The target is the bacterial large ribosomal subunit protein uL23. Its site spans helical, strand and loop residues and combines hydrophobic side chains with charged ones. The binder is an antibody Fv, numbered sequentially along each chain. All structures and effects on binding described here are computed, and none has been measured.

Target sequence: MNAYDVIKRPVITEKNTFLMDQGQYTFEVDPKSTKHDVKAAVEEIFKVNVLAVNTINVPSKVKLKRRRGGRPIVGRTSSWKKAIVKLAPGQRIEIFEGV

Starting Fv: VH: QVQLQQSGADLVRPGASVKLSCTASGFDFTKATMHWVKQRPEQGLEWIGRIEVSDGDTKYAPKFQDKATLTADTSSNTAYLQLSSLTSEDTAVYYCGRIGMEASWGQGTTLTVSS VL: DIVMTQSQKLMSTSVGDRVSITCKASQIILGQLAWYQQKPGQSPKPLIYLVSNRLTGVPDRFTGSGSGTDFTLTINNVQSDDLADYFCLQGFLGSYTFGAGTKLELK

Predicted starting complex, target first:
């Protein structure tokens, strides 16, 4: 699997900001990718050493939006896969610099 | 109150060098990544480079690698952009700033290179 | 070098309209995209980082979207105060490139 097919985008939340201080980075990844695919892709793209990868399947969520007249519209978020990668000590991924 | 105060307008001759300053307050300068941007009316915004203040690590756009030098002084909370071998193409407004969630930008410094 | 293309240089609109400004990257940038607003005589103002995250104080009528190489800034319910130039900025691998800008004017 091509590295740019595996890694979709970085994921930044308040919780993930704490993890970045500890050398851990979160990405949205291809749902069909394995931990090995993610490790290889991150190492190839960012030129770093990955010590660990944890993947999490994030299920879709039902959303209700209030509309004119008070009647809600039902929608769903897409399911997706996230990966948390831990880098070797002293290494960082620059795509999060200046955030 | 976050502020980035840039040095005043400057008029210099071709072939000279100039050092523009950007003094920070209201945030931890020692942990900042400071960016510099050039703006000419016909050319839009051009990223020059950035400096990681904590360790002095720099990165430049290719077109500025032989033109620009970025430095920072933590004792004065000031970032510097030095431009060398000035030509008329260096006439522009120069901005310093931060990118991302904590983004903030200075007021700009107008540099005029004229014979 | 990563080229950021904003295909529309000038867009005319009316108050209350919905406007979409596009930006295309010359390669995949893994969502390392920001949007900036610049009004005449002012410094650039950051609006959105990492494709879709609004900075503090940016009205929710500004939304960002896109993935891969194609990105969009959408302004819903355009106000007269939104008259400005809009630039995308990519930051893939710590190397940054601006788009050429899209000027938004009112009819």
């Amino acid at each position: 699997m091509n590295a740019y097919d595996v890694i979709k985008r970085p994921v930044i939340t308040e919780k993930n900001t704490f993890l970045m201080d500890q050398g851990q980075y979160t990405f949205e990844v291809d749902p069909k990718s394995t931990k090995h695919d993610v490790k290889a892709a991150v190492e190839e793209i960012f030129k770093v050493n990955v010590l660990a990868v944890n993947t999490i399947n994030v299920p879709s969520k039902v959303k209700l939006k209030r509309r004119r007249g008070g009647r809600p519209i039902v929608g769903r978020t897409s399911s997706w896969k996230k990966a948390i990668v831990k880098l070797a000590p002293g290494q960082r991924i620059e795509i999060f610099e200046g955030v | 109150q976050v502020q980035l105060q840039q040095s005043g307008a400057d008029l210099v001759r071709p072939g000279a060098s100039v050092k523009l300053s950007c003094t920070a307050s209201g945030f931890d300068f020692t942990k900042a990544t400071m960016h510099w941007v050039k703006q000419r009316p016909e050319q839009g915004l051009e990223w020059i480079g950035r400096i990681e203040v904590s360790d002095g690590d720099t990165k430049y756009a290719p077109k500025f690698q032989d033109k620009a030098t970025l430095t920072a002084d933590t004792s004065s909370n000031t970032a510097y952009l030095q431009l060398s071998s000035l030509t008329s193409e260096d006439t522009a407004v120069y901005y310093c700033g931060r990118i991302g969630m904590e983004a903030s930008w200075g007021q700009g410094t107008t540099l005029t290179v004229s014979s | 070098d990563i080229v950021m293309t904003q295909s529309q240089k000038l867009m005319s609109t009316s108050v209350g309209d919905r406007v979409s400004i596009t930006c295309k990257a010359s390669q995949i940038i893994l969502g390392q995209l920001a949007w900036y607003q610049q009004k005449p005589g002012q410094s650039p103002k950051p609006l959105i980082y990492l494709v879709s995250n609004r900075l503090t104080g940016v009205p929710d009528r500004f939304t960002g979207s896109g993935s891969g190489t194609d990105f969009t800034l959408t302004i819903n319910n355009v106000q007269s105060d939104d008259l400005a130039d809009y630039f995308c900025l990519q930051g893939f691998l710590g190397s940054y490139t601006f788009g050429a800008g899209t000027k938004l004017e009112l009819k």

In the starting model, light-chain Ile28, Leu30, Phe92 and Leu93 together cover target Tyr4, Ile7, Ile45 and Phe46. Light-chain Gln32 meets target Ile95, and light-chain Leu50 meets target Ile12. Heavy-chain Arg50 and Glu52 form salt bridges with target Glu94 and Arg92, respectively, although Glu52 also lies near the like charge of target Glu97. Heavy-chain Met101 rests on target Val99. Each mutant is compared with the parent, the best design up to that point.

Heavy-chain Asp57Tyr with light-chain Gly31Pro ranks far worse than the parent. Asp57 has no steady target contact, and Gly31 only grazes target Lys8 and Arg9. Proline could restrict the CDR-L1 backbone, but the mutant cannot be placed with confidence, so the cause is unresolved.

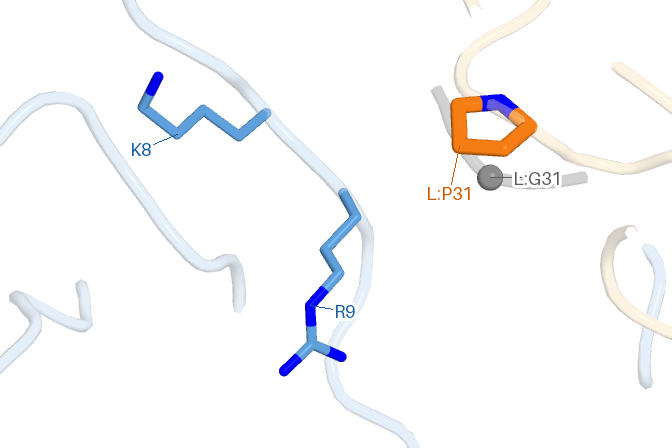
Light-chain Gly31Pro near target Lys8 and Arg9, with the old side chain in gray, the new one in orange and target residues in blue. Only one of the repeated predictions is pictured each time, with dashes for its possible hydrogen bonds; a bond that most other predictions lack is treated as absent in the text.

Predicted affinity is lower for heavy-chain Arg50Phe with heavy-chain Met101Leu. In CDR-H3, leucine keeps the contact that methionine makes with target Val99. In CDR-H2, phenylalanine gives up the salt bridge to target Glu94 and finds no lasting substitute, making the lost charge pair the likelier cause.

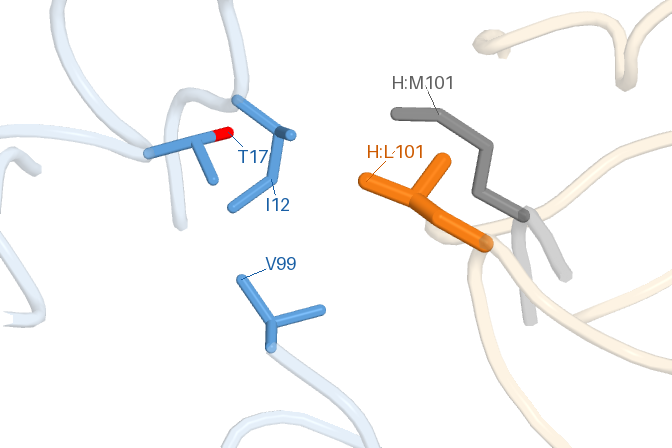
Heavy-chain Met101Leu with target Ile12, Thr17 and Val99.

The mutant carrying light-chain Gln32Arg and Phe92Met is inferior by the score. In the parent, Gln32 lies against target Ile95, and Phe92 against target Tyr4 and Ile45. A new charge and the loss of an aromatic ring could each disturb these nonpolar contacts, but no reliable pose is available to confirm this.

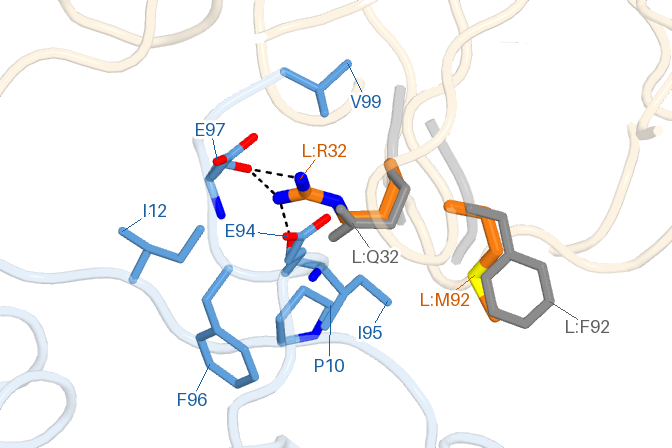
Light-chain Gln32Arg and Phe92Met, with target residues including Pro10, Ile12, Ile95 and Phe96.

Heavy-chain Arg50Ser combined with light-chain Leu30Ala ranks worse. Serine loses the bridge to target Glu94, and alanine only brushes the surface where leucine sits on target Tyr4, Ile7 and Ile45. Light-chain Phe92 also leaves Tyr4. Heavy-chain Lys59 now pairs with Glu94, light-chain Gln32 hydrogen-bonds to that residue's backbone, and light-chain Leu50 reaches target Pro10, but these gains apparently do not compensate.

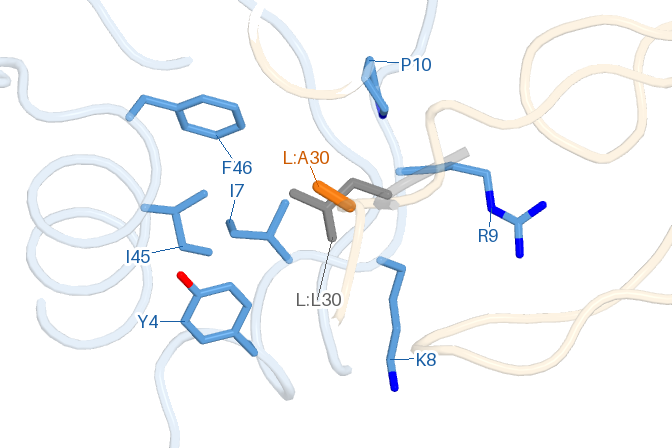
Light-chain Leu30Ala with target residues including Tyr4, Ile7, Ile45 and Phe46.

With heavy-chain Gly100Arg and light-chain Gln32Met, predicted affinity is higher. Gly100 has no stable contact, whereas arginine lies along target Glu97 and makes a backbone hydrogen bond with it. Methionine retains target Ile95 and adds Pro10 and Phe46, as suits a flexible nonpolar side chain among hydrophobic neighbors. Either mutation may contribute, and both enter the parent.

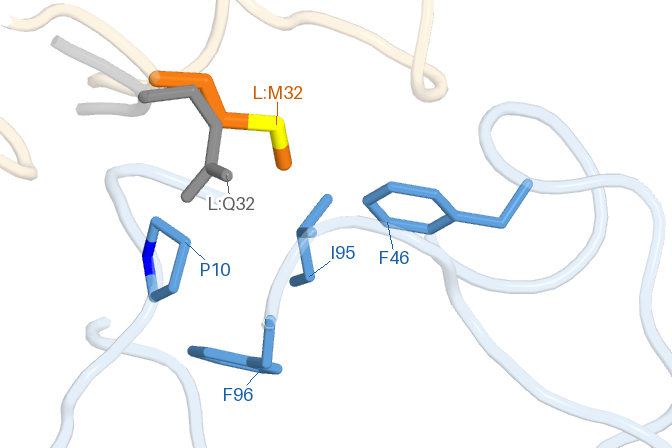
Light-chain Gln32Met with target Pro10, Phe46, Ile95 and Phe96.

Heavy-chain Arg100His with light-chain Leu30Gln is markedly inferior by the score. Histidine still touches target Glu97 but lacks the hydrogen bond. Glutamine keeps target Tyr4 and Ile45 while losing Ile7 and Phe46, consistent with an amide fitting this hydrophobic patch poorly. Light-chain Leu50 gains target Pro10, but the pair is discarded.

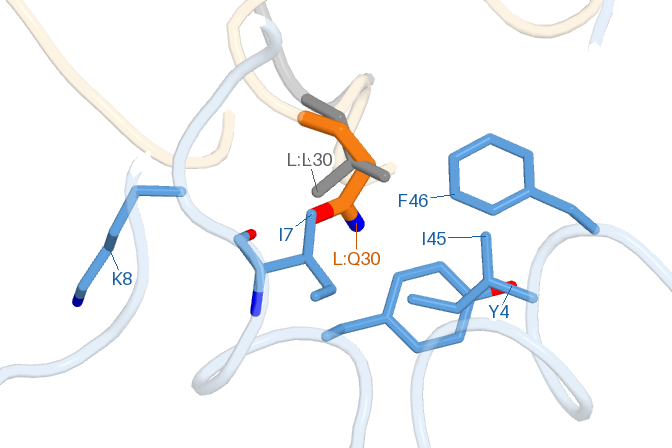
Light-chain Leu30Gln with target Tyr4, Ile7, Lys8, Ile45 and Phe46.

Pairing heavy-chain Lys31Val with light-chain Tyr49Glu gives much lower predicted affinity. Lys31, in CDR-H1, scarcely reaches target Val99, and framework Tyr49 has no persistent contact. Both mutations make the Fv more negative, which may be unfavorable near target Glu94 and Glu97. The pose is uncertain, however, and the contacts do not explain the result.

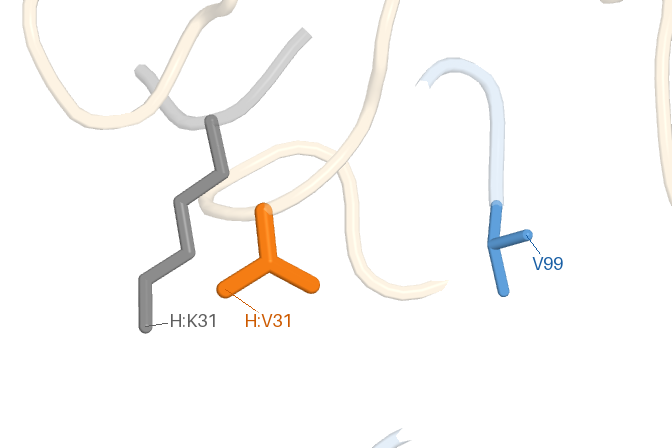
Heavy-chain Lys31Val with target Val99.

Light-chain Leu50Phe plus Gly91Ala ranks below the parent. The CDR-L2 phenylalanine keeps target Ile12 and adds Pro10, while alanine in CDR-L3 trades a marginal contact with target Glu94 for one with Ile95. Elsewhere, heavy-chain Thr33 loses target Glu97 and light-chain Leu30 loses target Phe46. The extra bulk may therefore disturb the surrounding fit.

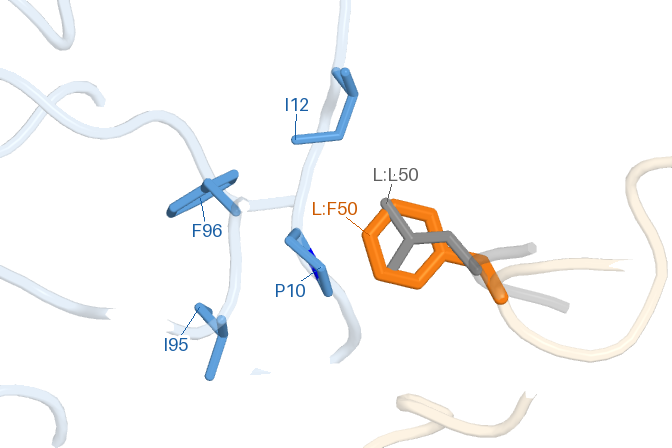
Light-chain Leu50Phe with target Pro10, Ile12, Ile95 and Phe96.

The combination of heavy-chain Arg100Ser and light-chain Leu30Asp ranks far worse. It replaces the arginine that lies along target Glu97 and puts a carboxylate where leucine contacts target Tyr4, Ile7, Ile45 and Phe46. Burying a charge in that patch should be costly, though this remains an inference without a dependable model of the complex.

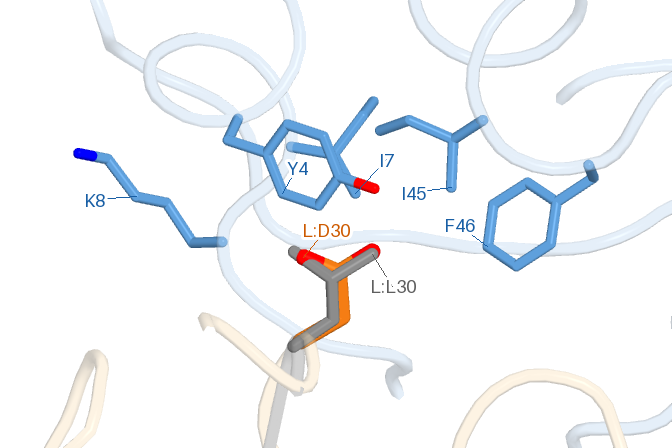
Light-chain Leu30Asp laid onto the parent's pose, with target Tyr4, Ile7, Lys8, Ile45 and Phe46.

Heavy-chain Glu52Trp with light-chain Gly31Asp is superior by the score. In this parent, Glu52 only skims target Gly98 and Gly31 only skims target Lys8. Tryptophan lays its broad ring against target Arg92 and Glu94, while aspartate nestles against target Arg9 and forms a salt bridge with it. Both plausibly put an underused position to work, and they are carried forward together.

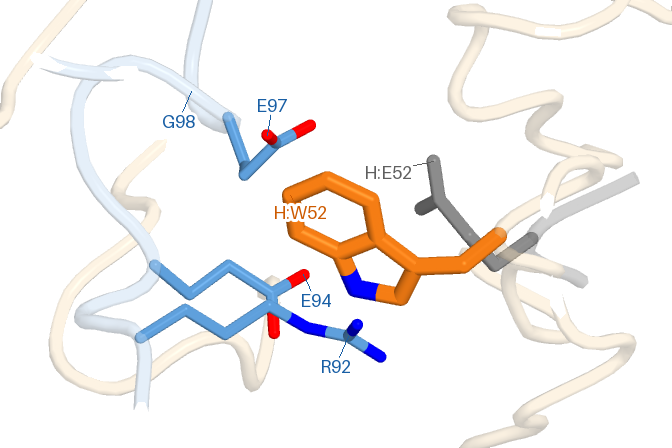
Heavy-chain Glu52Trp with target Arg92, Glu94, Glu97 and Gly98.

For heavy-chain Ile99Leu with light-chain Met32Glu, predicted affinity is lower. Leucine does not maintain the isoleucine's contacts with target Gly98 and Val99. Glutamate touches target Ile95 in place of Pro10 and Phe46, and its charge seems ill suited to these nonpolar residues. The pose also shifts, so the losses need not be purely local.

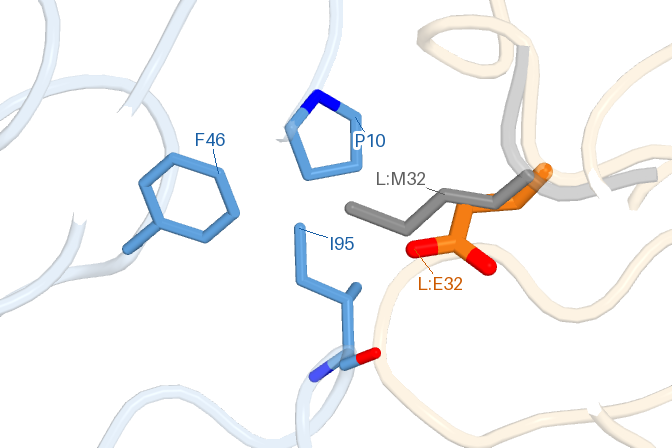
Light-chain Met32Glu with target Pro10, Phe46 and Ile95.

Heavy-chain Asp57Tyr, this time with light-chain Leu93Thr, is inferior by the score. Asp57 now forms a salt bridge with target Arg92, which tyrosine can touch but cannot match in charge. The smaller, more polar threonine loses the leucine's hold on target Phe46. Either loss could account for the decline.

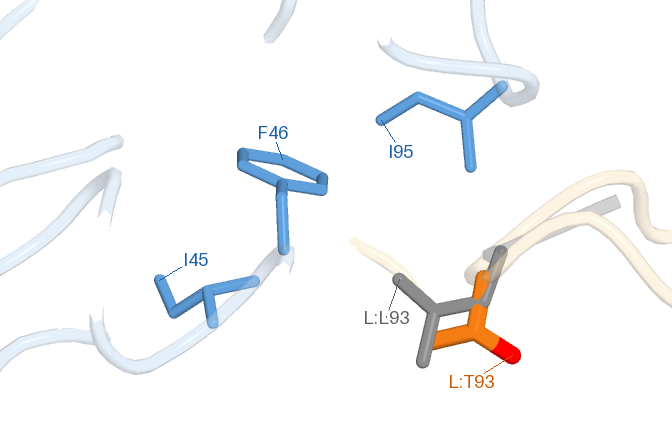
Light-chain Leu93Thr with target Ile45, Phe46 and Ile95.

Heavy-chain Ile99Gln alone ranks better and becomes the parent. Isoleucine rests on target Gly98 and Val99, whereas glutamine hydrogen-bonds to the backbone of target Ile95. Nearby, heavy-chain His35 gains Val99, and heavy-chain Arg100 contacts target Glu97 and forms a main-chain hydrogen bond with Gly98. The gain belongs to this single mutation, whose amide probably helps seat the target's C-terminal segment against CDR-H3.

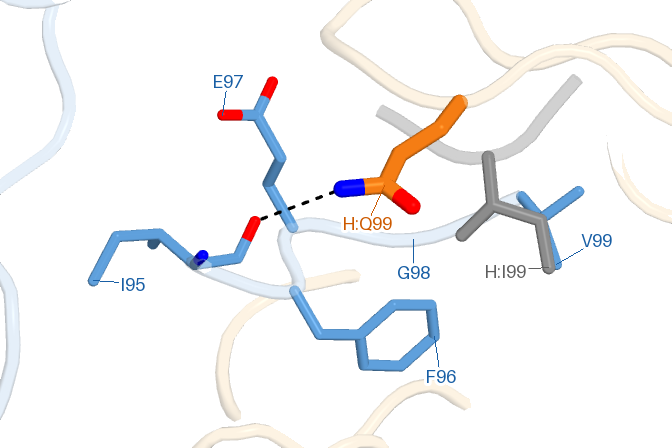
Heavy-chain Ile99Gln with target Ile95, Phe96, Glu97, Gly98 and Val99.

The mutant with heavy-chain Gln99Tyr and light-chain Gly94His ranks worse. Tyrosine exchanges the hydrogen bond to target Ile95 for contact with Phe96. Histidine hydrogen-bonds to target Glu94, which glycine hardly reaches, and light-chain Tyr49 gains target Gly98. However, heavy-chain His35 and Trp105 both lose target Val99, including a hydrogen bond from Trp105 to its backbone. The larger residues may unseat the target's C terminus.

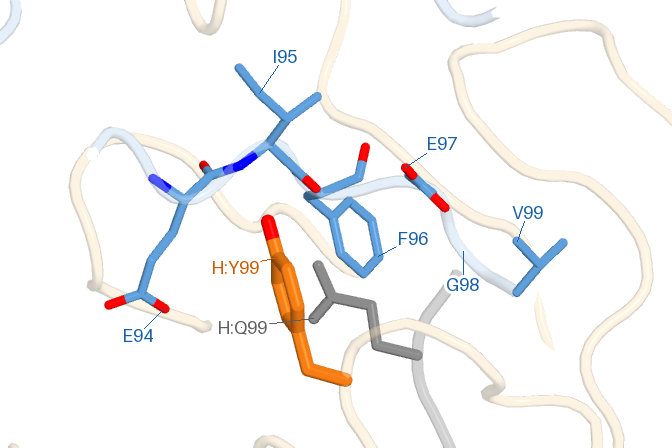
Heavy-chain Gln99Tyr with the target segment from Glu94 to Val99.

Predicted affinity is higher with heavy-chain Arg100Ser and light-chain Leu55Tyr, and both are retained. Serine gives up the arginine's salt bridge to target Asp21 and its contact with Glu97, but preserves the main-chain hydrogen bond to Gly98. Tyrosine lightly touches target Gly98 and Val99, where leucine has no steady contact.

The benefit may be indirect: heavy-chain Lys31 takes over the bridge to target Asp21, heavy-chain Lys59 pairs with target Glu94, and heavy-chain Gln99 hydrogen-bonds to target Glu97. Tolerance of serine here also points to light-chain Leu30Asp as the main liability in the earlier Arg100Ser mutant, although the parents differ.

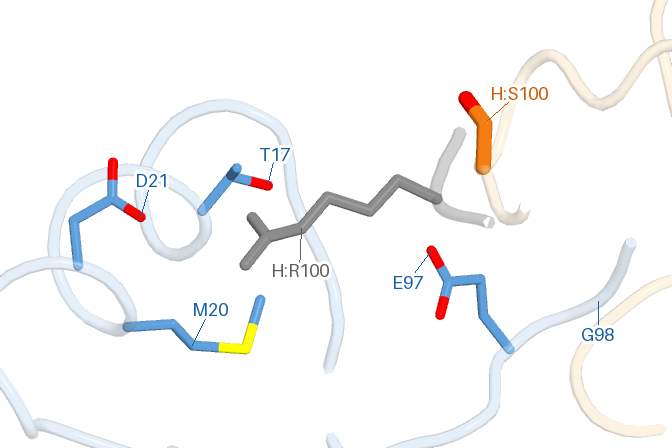
Heavy-chain Arg100Ser with target Thr17, Met20, Asp21, Glu97 and Gly98.

Heavy-chain Gly97Trp with light-chain Asp31Gln is far inferior by the score. Despite its size, tryptophan only grazes target Phe96, much as glycine grazes Val99. Glutamine stays against target Arg9 but cannot form the salt bridge. Heavy-chain Lys31, His35 and Lys59 lose target Asp21, Val99 and Glu94, respectively, while light-chain Leu30 and Leu93 gain target Ile45. Crowding at the base of CDR-H3 and the lost charge pairs may both contribute.

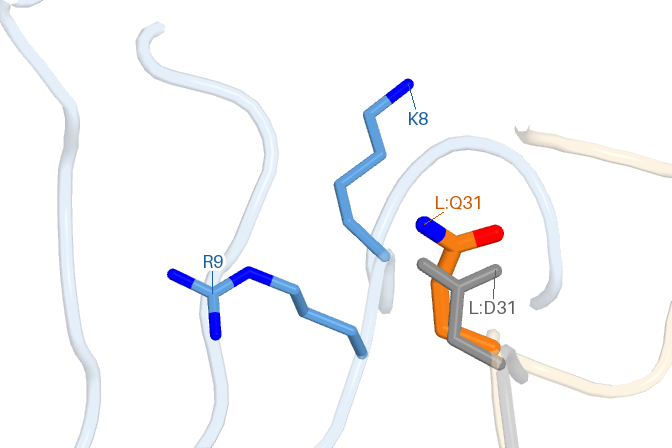
Light-chain Asp31Gln with target Lys8 and Arg9.

The best design overall carries heavy-chain Glu52Trp, Ile99Gln and Gly100Ser (by way of arginine), with light-chain Gly31Asp, Gln32Met and Leu55Tyr. It ranks far better than the starting Fv, and its interface is predicted with confidence.

Final Fv: VH: QVQLQQSGADLVRPGASVKLSCTASGFDFTKATMHWVKQRPEQGLEWIGRIWVSDGDTKYAPKFQDKATLTADTSSNTAYLQLSSLTSEDTAVYYCGRQSMEASWGQGTTLTVSS VL: DIVMTQSQKLMSTSVGDRVSITCKASQIILDMLAWYQQKPGQSPKPLIYLVSNRYTGVPDRFTGSGSGTDFTLTINNVQSDDLADYFCLQGFLGSYTFGAGTKLELK

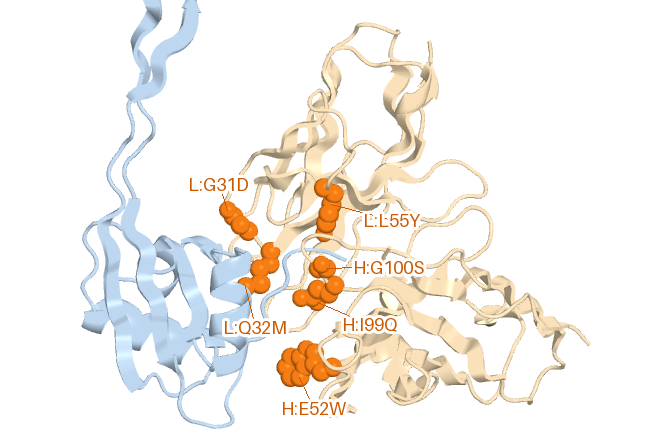
The final complex, with the target in pale blue, the binder in pale orange and side chains that differ from the start as orange spheres.

The predictions favor hydrophobic cover for target Tyr4, Ile7, Ile45 and Phe46, supplied by light-chain Ile28, Leu30, Phe92 and Leu93. Next to this patch, they favor a flexible nonpolar residue such as light-chain Met32, which reaches target Pro10, Phe46, Ile95 and Phe96. Around it, they favor complementary charges: light-chain Asp31 for target Arg9, and heavy-chain Lys31 for target Asp21, Asp55 for target Arg92, and Arg50 and Lys59 for target Glu94. An aromatic ring at heavy-chain 52 fits across target Arg92 and Glu94.

The target's C-terminal segment appears to want hydrogen bonds as well as packing. Heavy-chain Gln99, the only mutation whose predicted benefit is isolated, bonds to the Ile95 backbone and to Glu97. Heavy-chain 100 bonds to Gly98 through its main chain, so a small serine suffices. Framework heavy-chain Trp105 and light-chain Tyr36 hold the backbone of target Val99.

The predictions disfavor small or polar replacements at light-chain 30 and 93, charge at light-chain 32, removal of the salt-bridging residues, and large aromatics at heavy-chain 97 or 99. These cautions come from paired mutations, so each is less certain than the ranking of its mutant.